The surface covered by the binder combined beta strands, neighbouring loops and a stretch of helix. It belonged to the target, a DUF3515 family protein from a Streptosporangiales bacterium. All structures and binding outcomes described here were computed, not measured.

Target sequence: MCGCARTPEVSPPRPTGQAASACRALADRLPARVSDEERRETDPSSPFTAAWGDPPITVRCGVRKPAQLTPTAMLFTVDDVDWLPLPQDSDAPTRFYAVERRAYVEVVVPAEHAPASDALVDLGKAIAATIPKDPG

Starting binder, a 75-residue minibinder: MIFPLKPGMTVEVRPYGKREYYVIENDEESGTIKITYYNEDDEPVSIIEEKDDYEYYLEIDKNGNIELKKRPIKQ

Backbone model:
Amino acid sequence: MCGCARTPEVSPPRPTGQAASACRALADRLPARVSDEERRETDPSSPFTAAWGDPPITVRCGVRKPAQLTPTAMLFTVDDVDWLPLPQDSDAPTRFYAVERRAYVEVVVPAEHAPASDALVDLGKAIAATIPKDPG
Amino acid sequence: MIFPLKPGMTVEVRPYGKREYYVIENDEESGTIKITYYNEDDEPVSIIEEKDDYEYYLEIDKNGNIELKKRPIKQ
């Protein structure tokens, strides 16, 4: 038992094909800092997961299509990345999905790192550079 | 949740199942907020421009609705 900080537990997605290729490219482009928080390892270690800060901002690349992405869902787009926000209570972490791309990317932003927009802008640059839009 | 529209930011809001949408541009150089509403053919149908009196933000409510809101700038 050591006094080390706990490594964030982030369950890795299992993408295949083009989604997996895109997510591996994203892993190579993820920034060292998100919302001025330092990148840290995840448990288990995976190219499909990433974390920053404490409490952690987390990324899961290659998740399944979110059930909330329905015809009535509202999206917002910043820097060419379409985001689906999931409604949360004011004190809960805010969850977002990058959608309309070859891989769905989950981003969770703890309330301590508000405004969540900073994280989405920082991560969106990497997403836009590595995960092509799905022409559908 | 509140998503502030910082100077220089352009944000588009769109229902997933529809092609009608609006785009908010916060032009850093002019200090102008421009809101353009587009129809399903990508044609602008309404344009609103405001300068310096309001701070604009997106509010995401508990039902997943995204609303463009404004509040007066104090000073």
């Amino acid at each position: 038992m050591c006094g080390c900080a706990r490594t964030p537990e982030v369950s890795p997605p299992r993408p295949t094909g083009q989604a997996a290729s895109a997510c591996r490219a994203l892993a190579d482009r993820l920034p060292a800092r998100v919302s001025d928080e330092e990148r840290r390892e995840t448990d288990p270690s995976s190219p499909f997961t990433a974390a920053w800060g404490d409490p952690p901002i987390t990324v899961r690349c290659g998740v399944r299509k979110p059930a909330q992405l329905t015809p009535t869902a509202m999206l917002f787009t910043v820097d060419d990345v379409d985001w689906l926000p999931l409604p949360q209570d004011s004190d809960a972490p805010t969850r977002f999905y990058a959608v309309e791309r070859r891989a769905y990317v989950e981003v969770v932003v703890p309330a301590e790192h508000a405004p969540a927009s900073d994280a989405l802008v920082d991560l969106g640059k990497a997403i836009a550079a590595t995960i092509p839009k799905d022409p559908g | 949740m509140i998503f502030p529209l910082k100077p220089g930011m352009t944000v588009e809001v769109r229902p997933y199942g529809k092609r009608e949408y609006y785009v908010i541009e916060n032009d850093e150089e002019s200090g102008t907020i421009k809101i353009t509403y587009y129809n399903e053919d990508d044609e602008p149908v309404s344009i609103i421009e405001e300068k310096d009196d309001y701070e604009y933000y997106l509010e995401i409510d508990k039902n997943g609705n995204i609303e463009l809101k404004k509040r007066p700038i104090k000073q």

The binder's second strand paired with the target strand running from M74 to V78, and binder F3, V11, L58 and I66 gathered around target F76. Each candidate was compared with the baseline, the best design up to that point, beginning with the starting binder.

## Candidate 1: V11E

Computationally, the binder carrying V11E compared very unfavorably with the baseline. Binder V11 had rested against target F76 and V78, whereas the mutant could not be placed with confidence. Burying a charge against these nonpolar side chains was probably too costly.

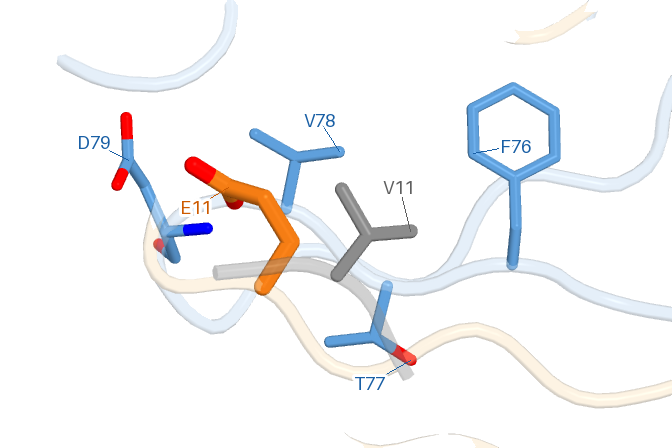
V11E is laid onto the earlier pose near target F76 and V78, with the old side chain gray, the new one orange and target residues blue. Each close-up shows one of several predicted models, with close polar atoms joined by dashes; only those that persist from model to model count as bonds in the text.

## Candidate 2: E12Y and V13W

The sequence containing E12Y and V13W was predicted to bind far more loosely. Binder E12 had made a backbone hydrogen bond with target T77, while V13 grazed target M74, L75 and F76. No reliable pose emerged. Added bulk may have disrupted the strand pairing, though neither mutation was tested alone.

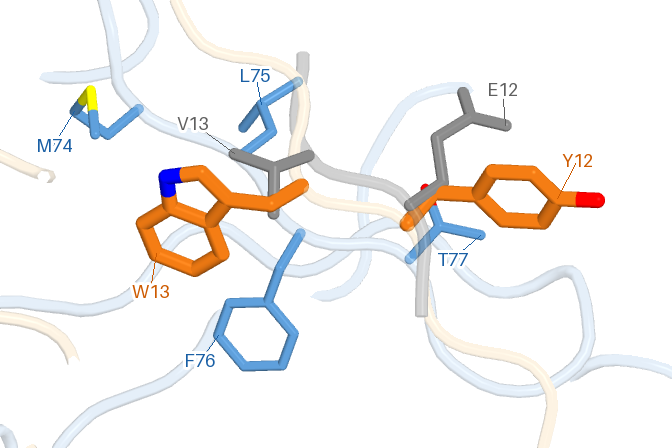
E12Y and V13W are shown with target M74, L75, F76 and T77.

## Candidate 3: G64W and I66S

With G64W and I66S, predicted affinity fell sharply. In the binder's seventh strand, G64 had skimmed target M74 and P87, and I66 had packed against target M74 and F76. The mutant's placement was uncertain. Tryptophan may have crowded the glycine site, or serine may have left the hydrophobic patch uncovered.

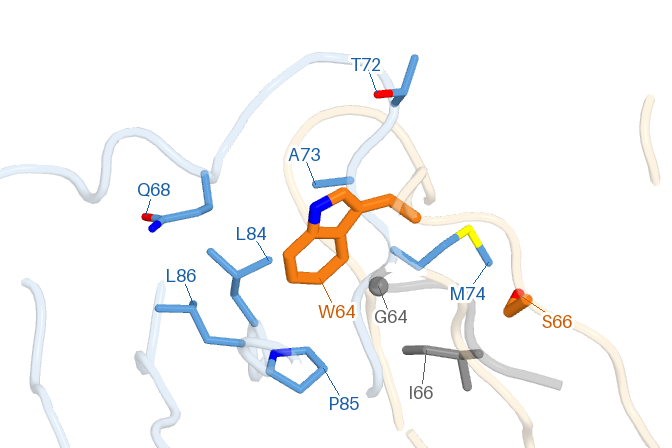
G64W and I66S are laid onto the earlier pose near target A73, M74 and P85.

## Candidate 4: Y16K and K62R

The loop mutations Y16K and K62R lowered predicted affinity. Binder Y16 had packed against target L69, A73, L75 and E100 and formed a backbone hydrogen bond with A73; lysine only brushed target T72 and M74. Position 62 stayed peripheral, near target P87. The lost loop contacts plausibly outweighed a new hydrogen bond from binder P4 to target S117.

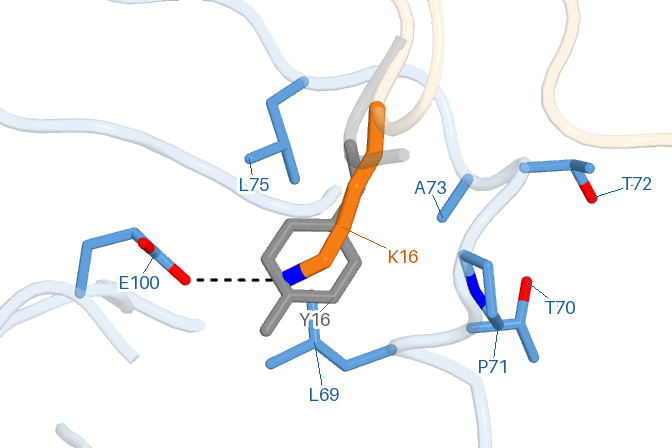
Y16K is shown with target L69, T72, A73, L75 and E100.

## Candidate 5: K62Q and I66E

Following K62Q and I66E, computed affinity decreased relative to the baseline. Binder Q62 gained packing against target D89, but E66 made no lasting contact where isoleucine had covered target M74 and F76. Binder V11 and P15 also lost packing, and the N-terminus shifted. A carboxylate appeared poorly suited to this nonpolar patch.

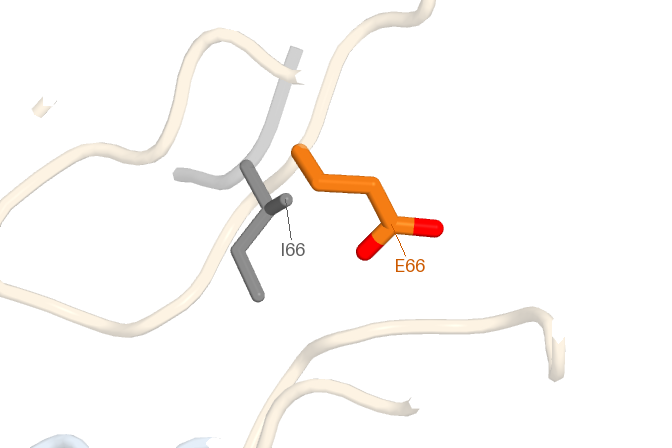
I66E is shown with the old binder laid onto the new pose and no target residue close enough to draw.

## Candidate 6: P15W and Y16R

After P15W and Y16R, the binder was predicted to hold the target far more loosely. Binder P15 had leaned on target M74, next to the loop contacts of Y16. No dependable pose remained, so the contacts could not show whether bulk or charge was responsible.

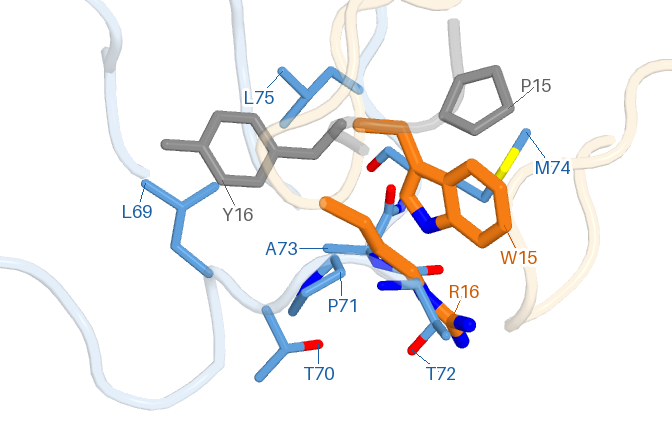
P15W and Y16R are laid onto the earlier pose near target L69, A73, M74 and L75.

## Candidate 7: Y16V

Computationally, the binder carrying Y16V compared favorably with the baseline and replaced it. Valine kept the packing on target A73 and L75 and the backbone hydrogen bond to A73, while exchanging target L69 and E100 for T70 and P71. A compact nonpolar side chain apparently nestled better against this loop.

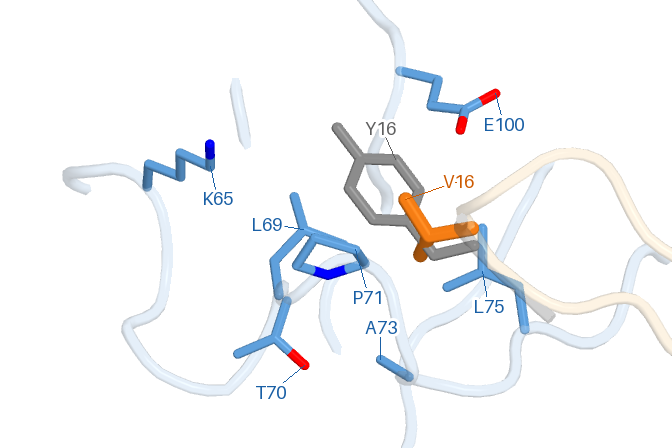
Y16V is shown with target L69, T70, P71, A73, L75 and E100.

## Candidate 8: M1N and E28K

The sequence containing M1N and E28K was predicted to bind more tightly and became the baseline. Binder M1 had packed against target T94 and F96; asparagine instead hydrogen-bonded to the backbone of target Q88. Binder position 28 had no steady contact before or after. The new bond may have helped, but an indirect effect of the charge reversal remained possible.

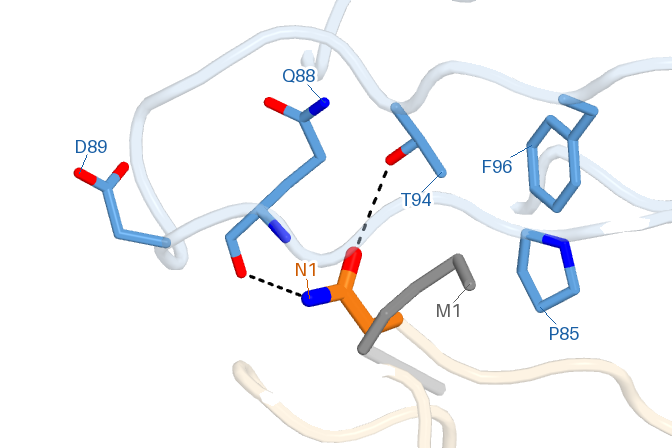
M1N is shown with target Q88, T94 and F96.

## Candidate 9: N1Q and K62L

With N1Q and K62L, predicted affinity fell. The longer amide at binder position 1 lost the hydrogen bond to target Q88 and lay against T94. Binder L62 packed against target Q88 and D89, going beyond the lysine's light contacts, but these polar residues probably offered leucine little reward.

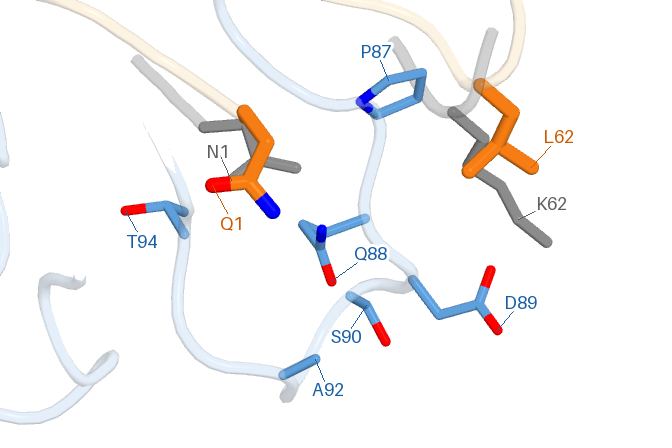
N1Q and K62L are shown with target Q88, D89 and T94.

## Candidate 10: N63M and I66Y

The pair N63M and I66Y weakened predicted binding. Binder position 63 still only grazed target P87. Y66 kept the isoleucine's packing on target M74, F76 and P85 and added a hydrogen bond to the M74 backbone, but lost L75. Binder L58 lost target F76, and N1 its bond to target Q88, suggesting that the larger ring unsettled the interface.

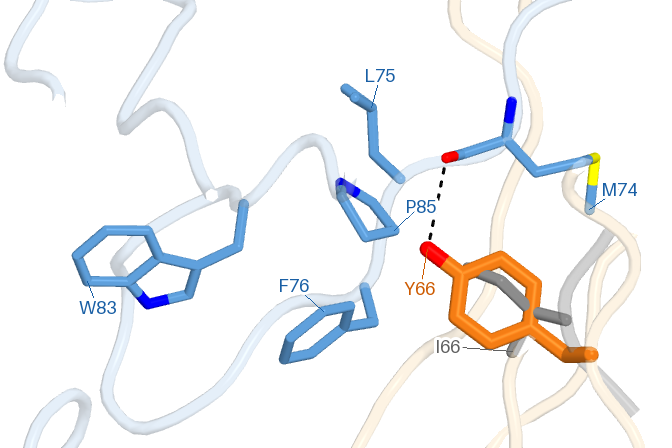
I66Y is shown with target M74, L75, F76 and P85.

## Candidate 11: P4Y and E12I

Following P4Y and E12I, computed affinity increased, and both were carried forward. Binder Y4 retained the packing on target P115 and added a backbone hydrogen bond to S117. I12 preserved the pairing with target T77, and isoleucine generally suits strands. Binder I2 gained packing on target P85, T94 and F96, although N1 lost its bond to Q88. Neither mutation could be credited separately.

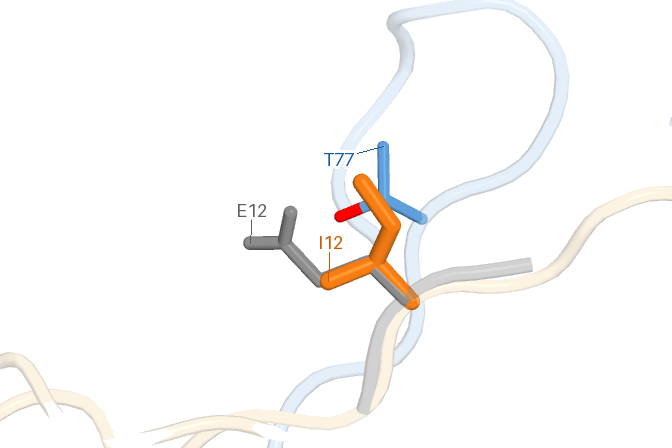
E12I is shown with target T77.

## Candidate 12: P15A

After P15A, the binder was predicted to hold on about as tightly as the baseline, which was retained. Proline had packed against target M74, whereas alanine only skimmed target P71 through M74. Binder I2 and R14 also lost some packing. The proline ring therefore seemed dispensable.

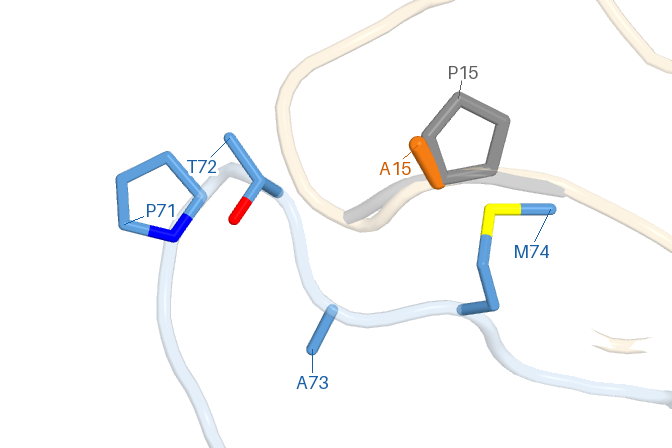
P15A is shown with target P71, T72, A73 and M74.

## Candidate 13: D52A and I60L

Computationally, the binder carrying D52A and I60L compared favorably with the baseline and took its place. Binder position 52 made no stable contact in either form, and L60 covered target P85, L86 and P87 just as isoleucine had. Binder I2 even lost its contacts with target T94 and A116. The contacts did not explain the gain.

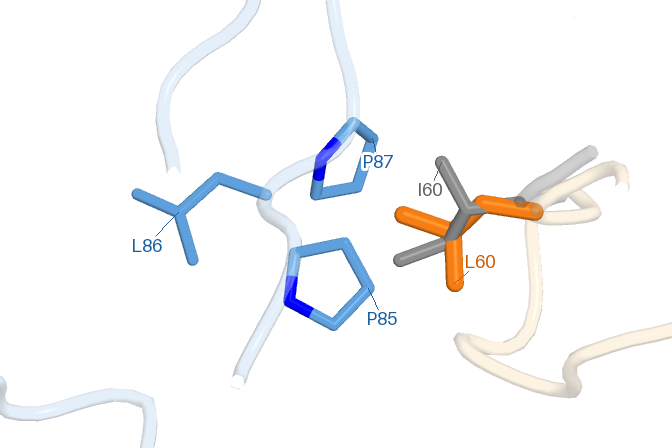
I60L is shown with target P85, L86 and P87.

## Candidate 14: V16Q

The sequence containing V16Q was predicted to bind more loosely. Glutamine kept the backbone bond to target A73 but traded valine's packing on T70, P71, A73 and L75 for L69. Binder G17 lost its backbone bond to target P71, and binder R14 lost its packing on target L75 and its salt bridge to E100. The longer, polar side chain probably displaced the loop.

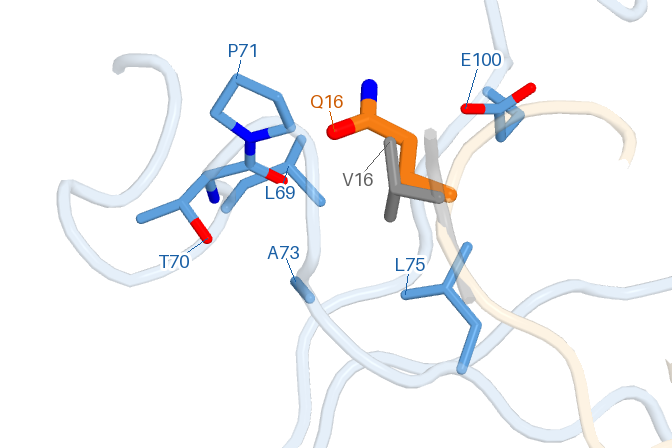
V16Q is shown with target L69, T70, P71, A73, L75 and E100.

## Candidate 15: V16A and L60V

With V16A and L60V, predicted affinity stayed about level, and the baseline stood. Binder A16 kept the bond to target A73 and packing on L75, while V60 kept target P85 and P87 but lost L86. Binder I2 regained a backbone bond to target A116. Smaller nonpolar residues seemed tolerable at both sites.

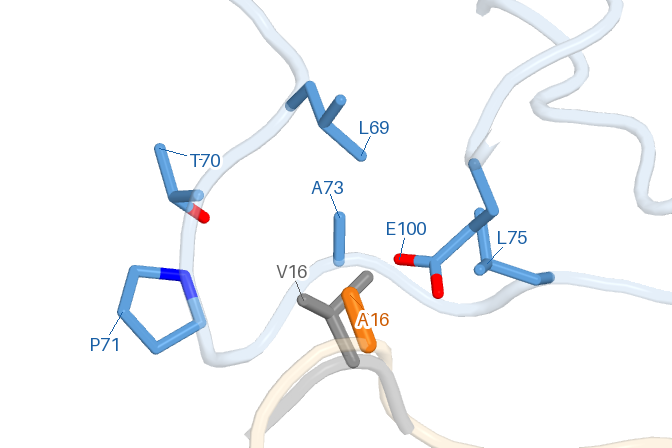
V16A is shown with target T70, P71, A73 and L75.

## Candidate 16: F3K and L60P

The combination of F3K and L60P caused a large drop in predicted affinity. Binder F3 had packed against target F76, V78, S117 and L120, and L60 against target P85 through P87. Neither replacement maintained contact. Lysine was a poor chemical match for the largely hydrophobic site, and proline may have distorted the binder's sixth strand.

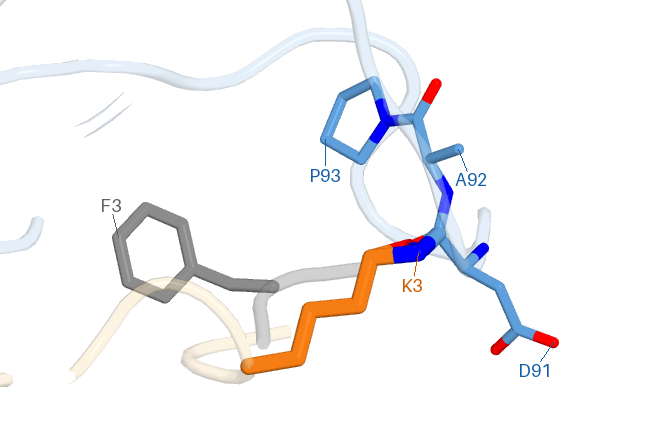
F3K is shown near target D91, A92 and P93, with the old binder laid onto the new pose.

## Candidate 17: I2V and I66N

Following I2V and I66N, computed affinity decreased steeply. Binder I2 had packed against target F76, P85 and F96; valine instead made a backbone bond to target A116. Binder N66 only brushed target M74, L75, F76 and P85, which isoleucine had covered. Both mutations withdrew nonpolar contact around F76, a likely cause of the decline.

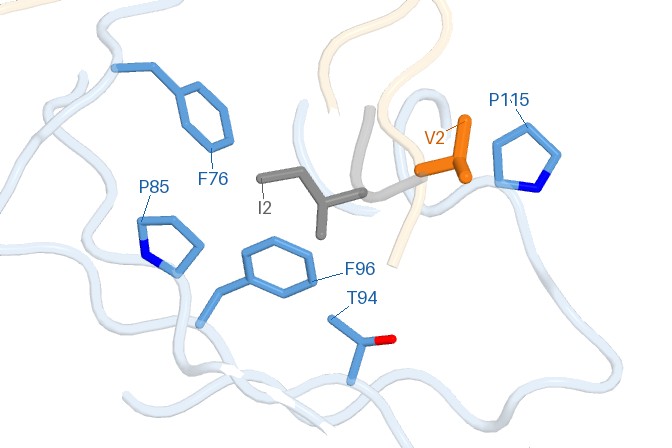
I2V is shown with target F76, P85 and F96.

## Candidate 18: P15K and L60I

After P15K and L60I, the binder was predicted to hold on about as tightly as the baseline, so neither was adopted. Binder K15 still packed against target M74, presumably through its aliphatic stem, and I60 kept target P85 and P87 while losing L86. Binder R14 lost its salt bridge to target E100, but binder N65 gained packing on target M74. The result cautioned against crediting leucine alone for the earlier gain.

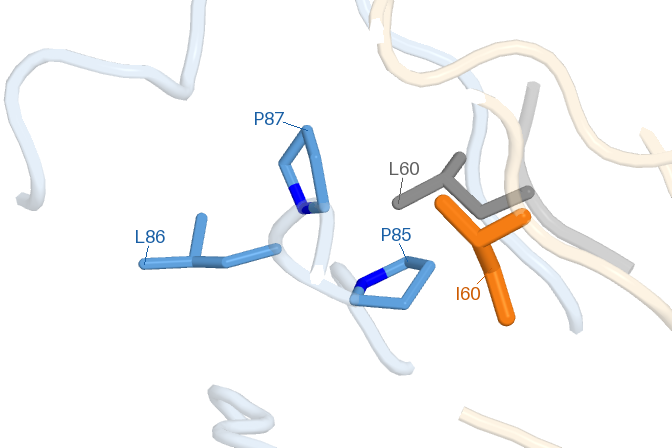
L60I is shown with target P85, L86 and P87.

## The overall design and the target's preferences

The best design was candidate 13, which carried M1N, P4Y, E12I, Y16V, E28K, D52A and I60L. It was predicted to bind far better than the starting binder, with a confidently modelled interface.

Final sequence: NIFYLKPGMTVIVRPVGKREYYVIENDKESGTIKITYYNEDDEPVSIIEEKADYEYYLELDKNGNIELKKRPIKQ

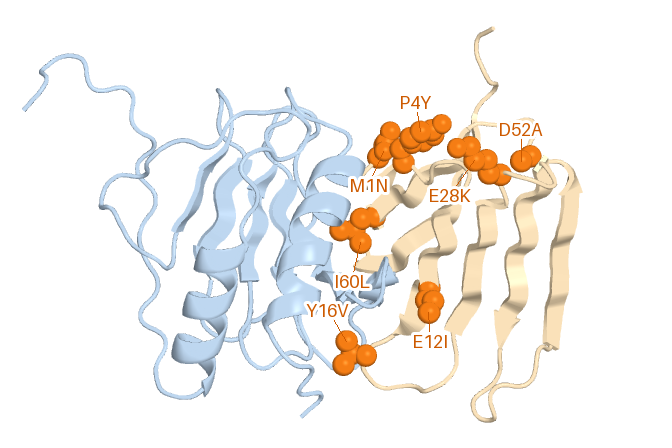
The final complex is shown with the target pale blue, the binder pale orange and side chains that differ from the start as orange spheres.

The predictions favored a hydrophobic cluster around target F76, supplied by binder I2, F3, V11, L58 and I66. Alongside it, the backbones of binder residues 12, 14, 16 and 17 bonded to target T77, L75, A73 and P71. Binder Y4 lay against target P115, and salt bridges joined binder K6 to target D118 and binder R14 to target D82 and E100, although these bridges were never tested directly.

The predictions also favored a small nonpolar residue at binder position 16 and a branched aliphatic one at 60, while position 15 accepted proline, alanine or lysine. They argued against charge at 11 and a long polar side chain at 16. On the less certain evidence of paired mutations, they also disfavored lysine at 3, proline at 60, tryptophan at 13, 15 or 64, and polar or aromatic replacements for I66.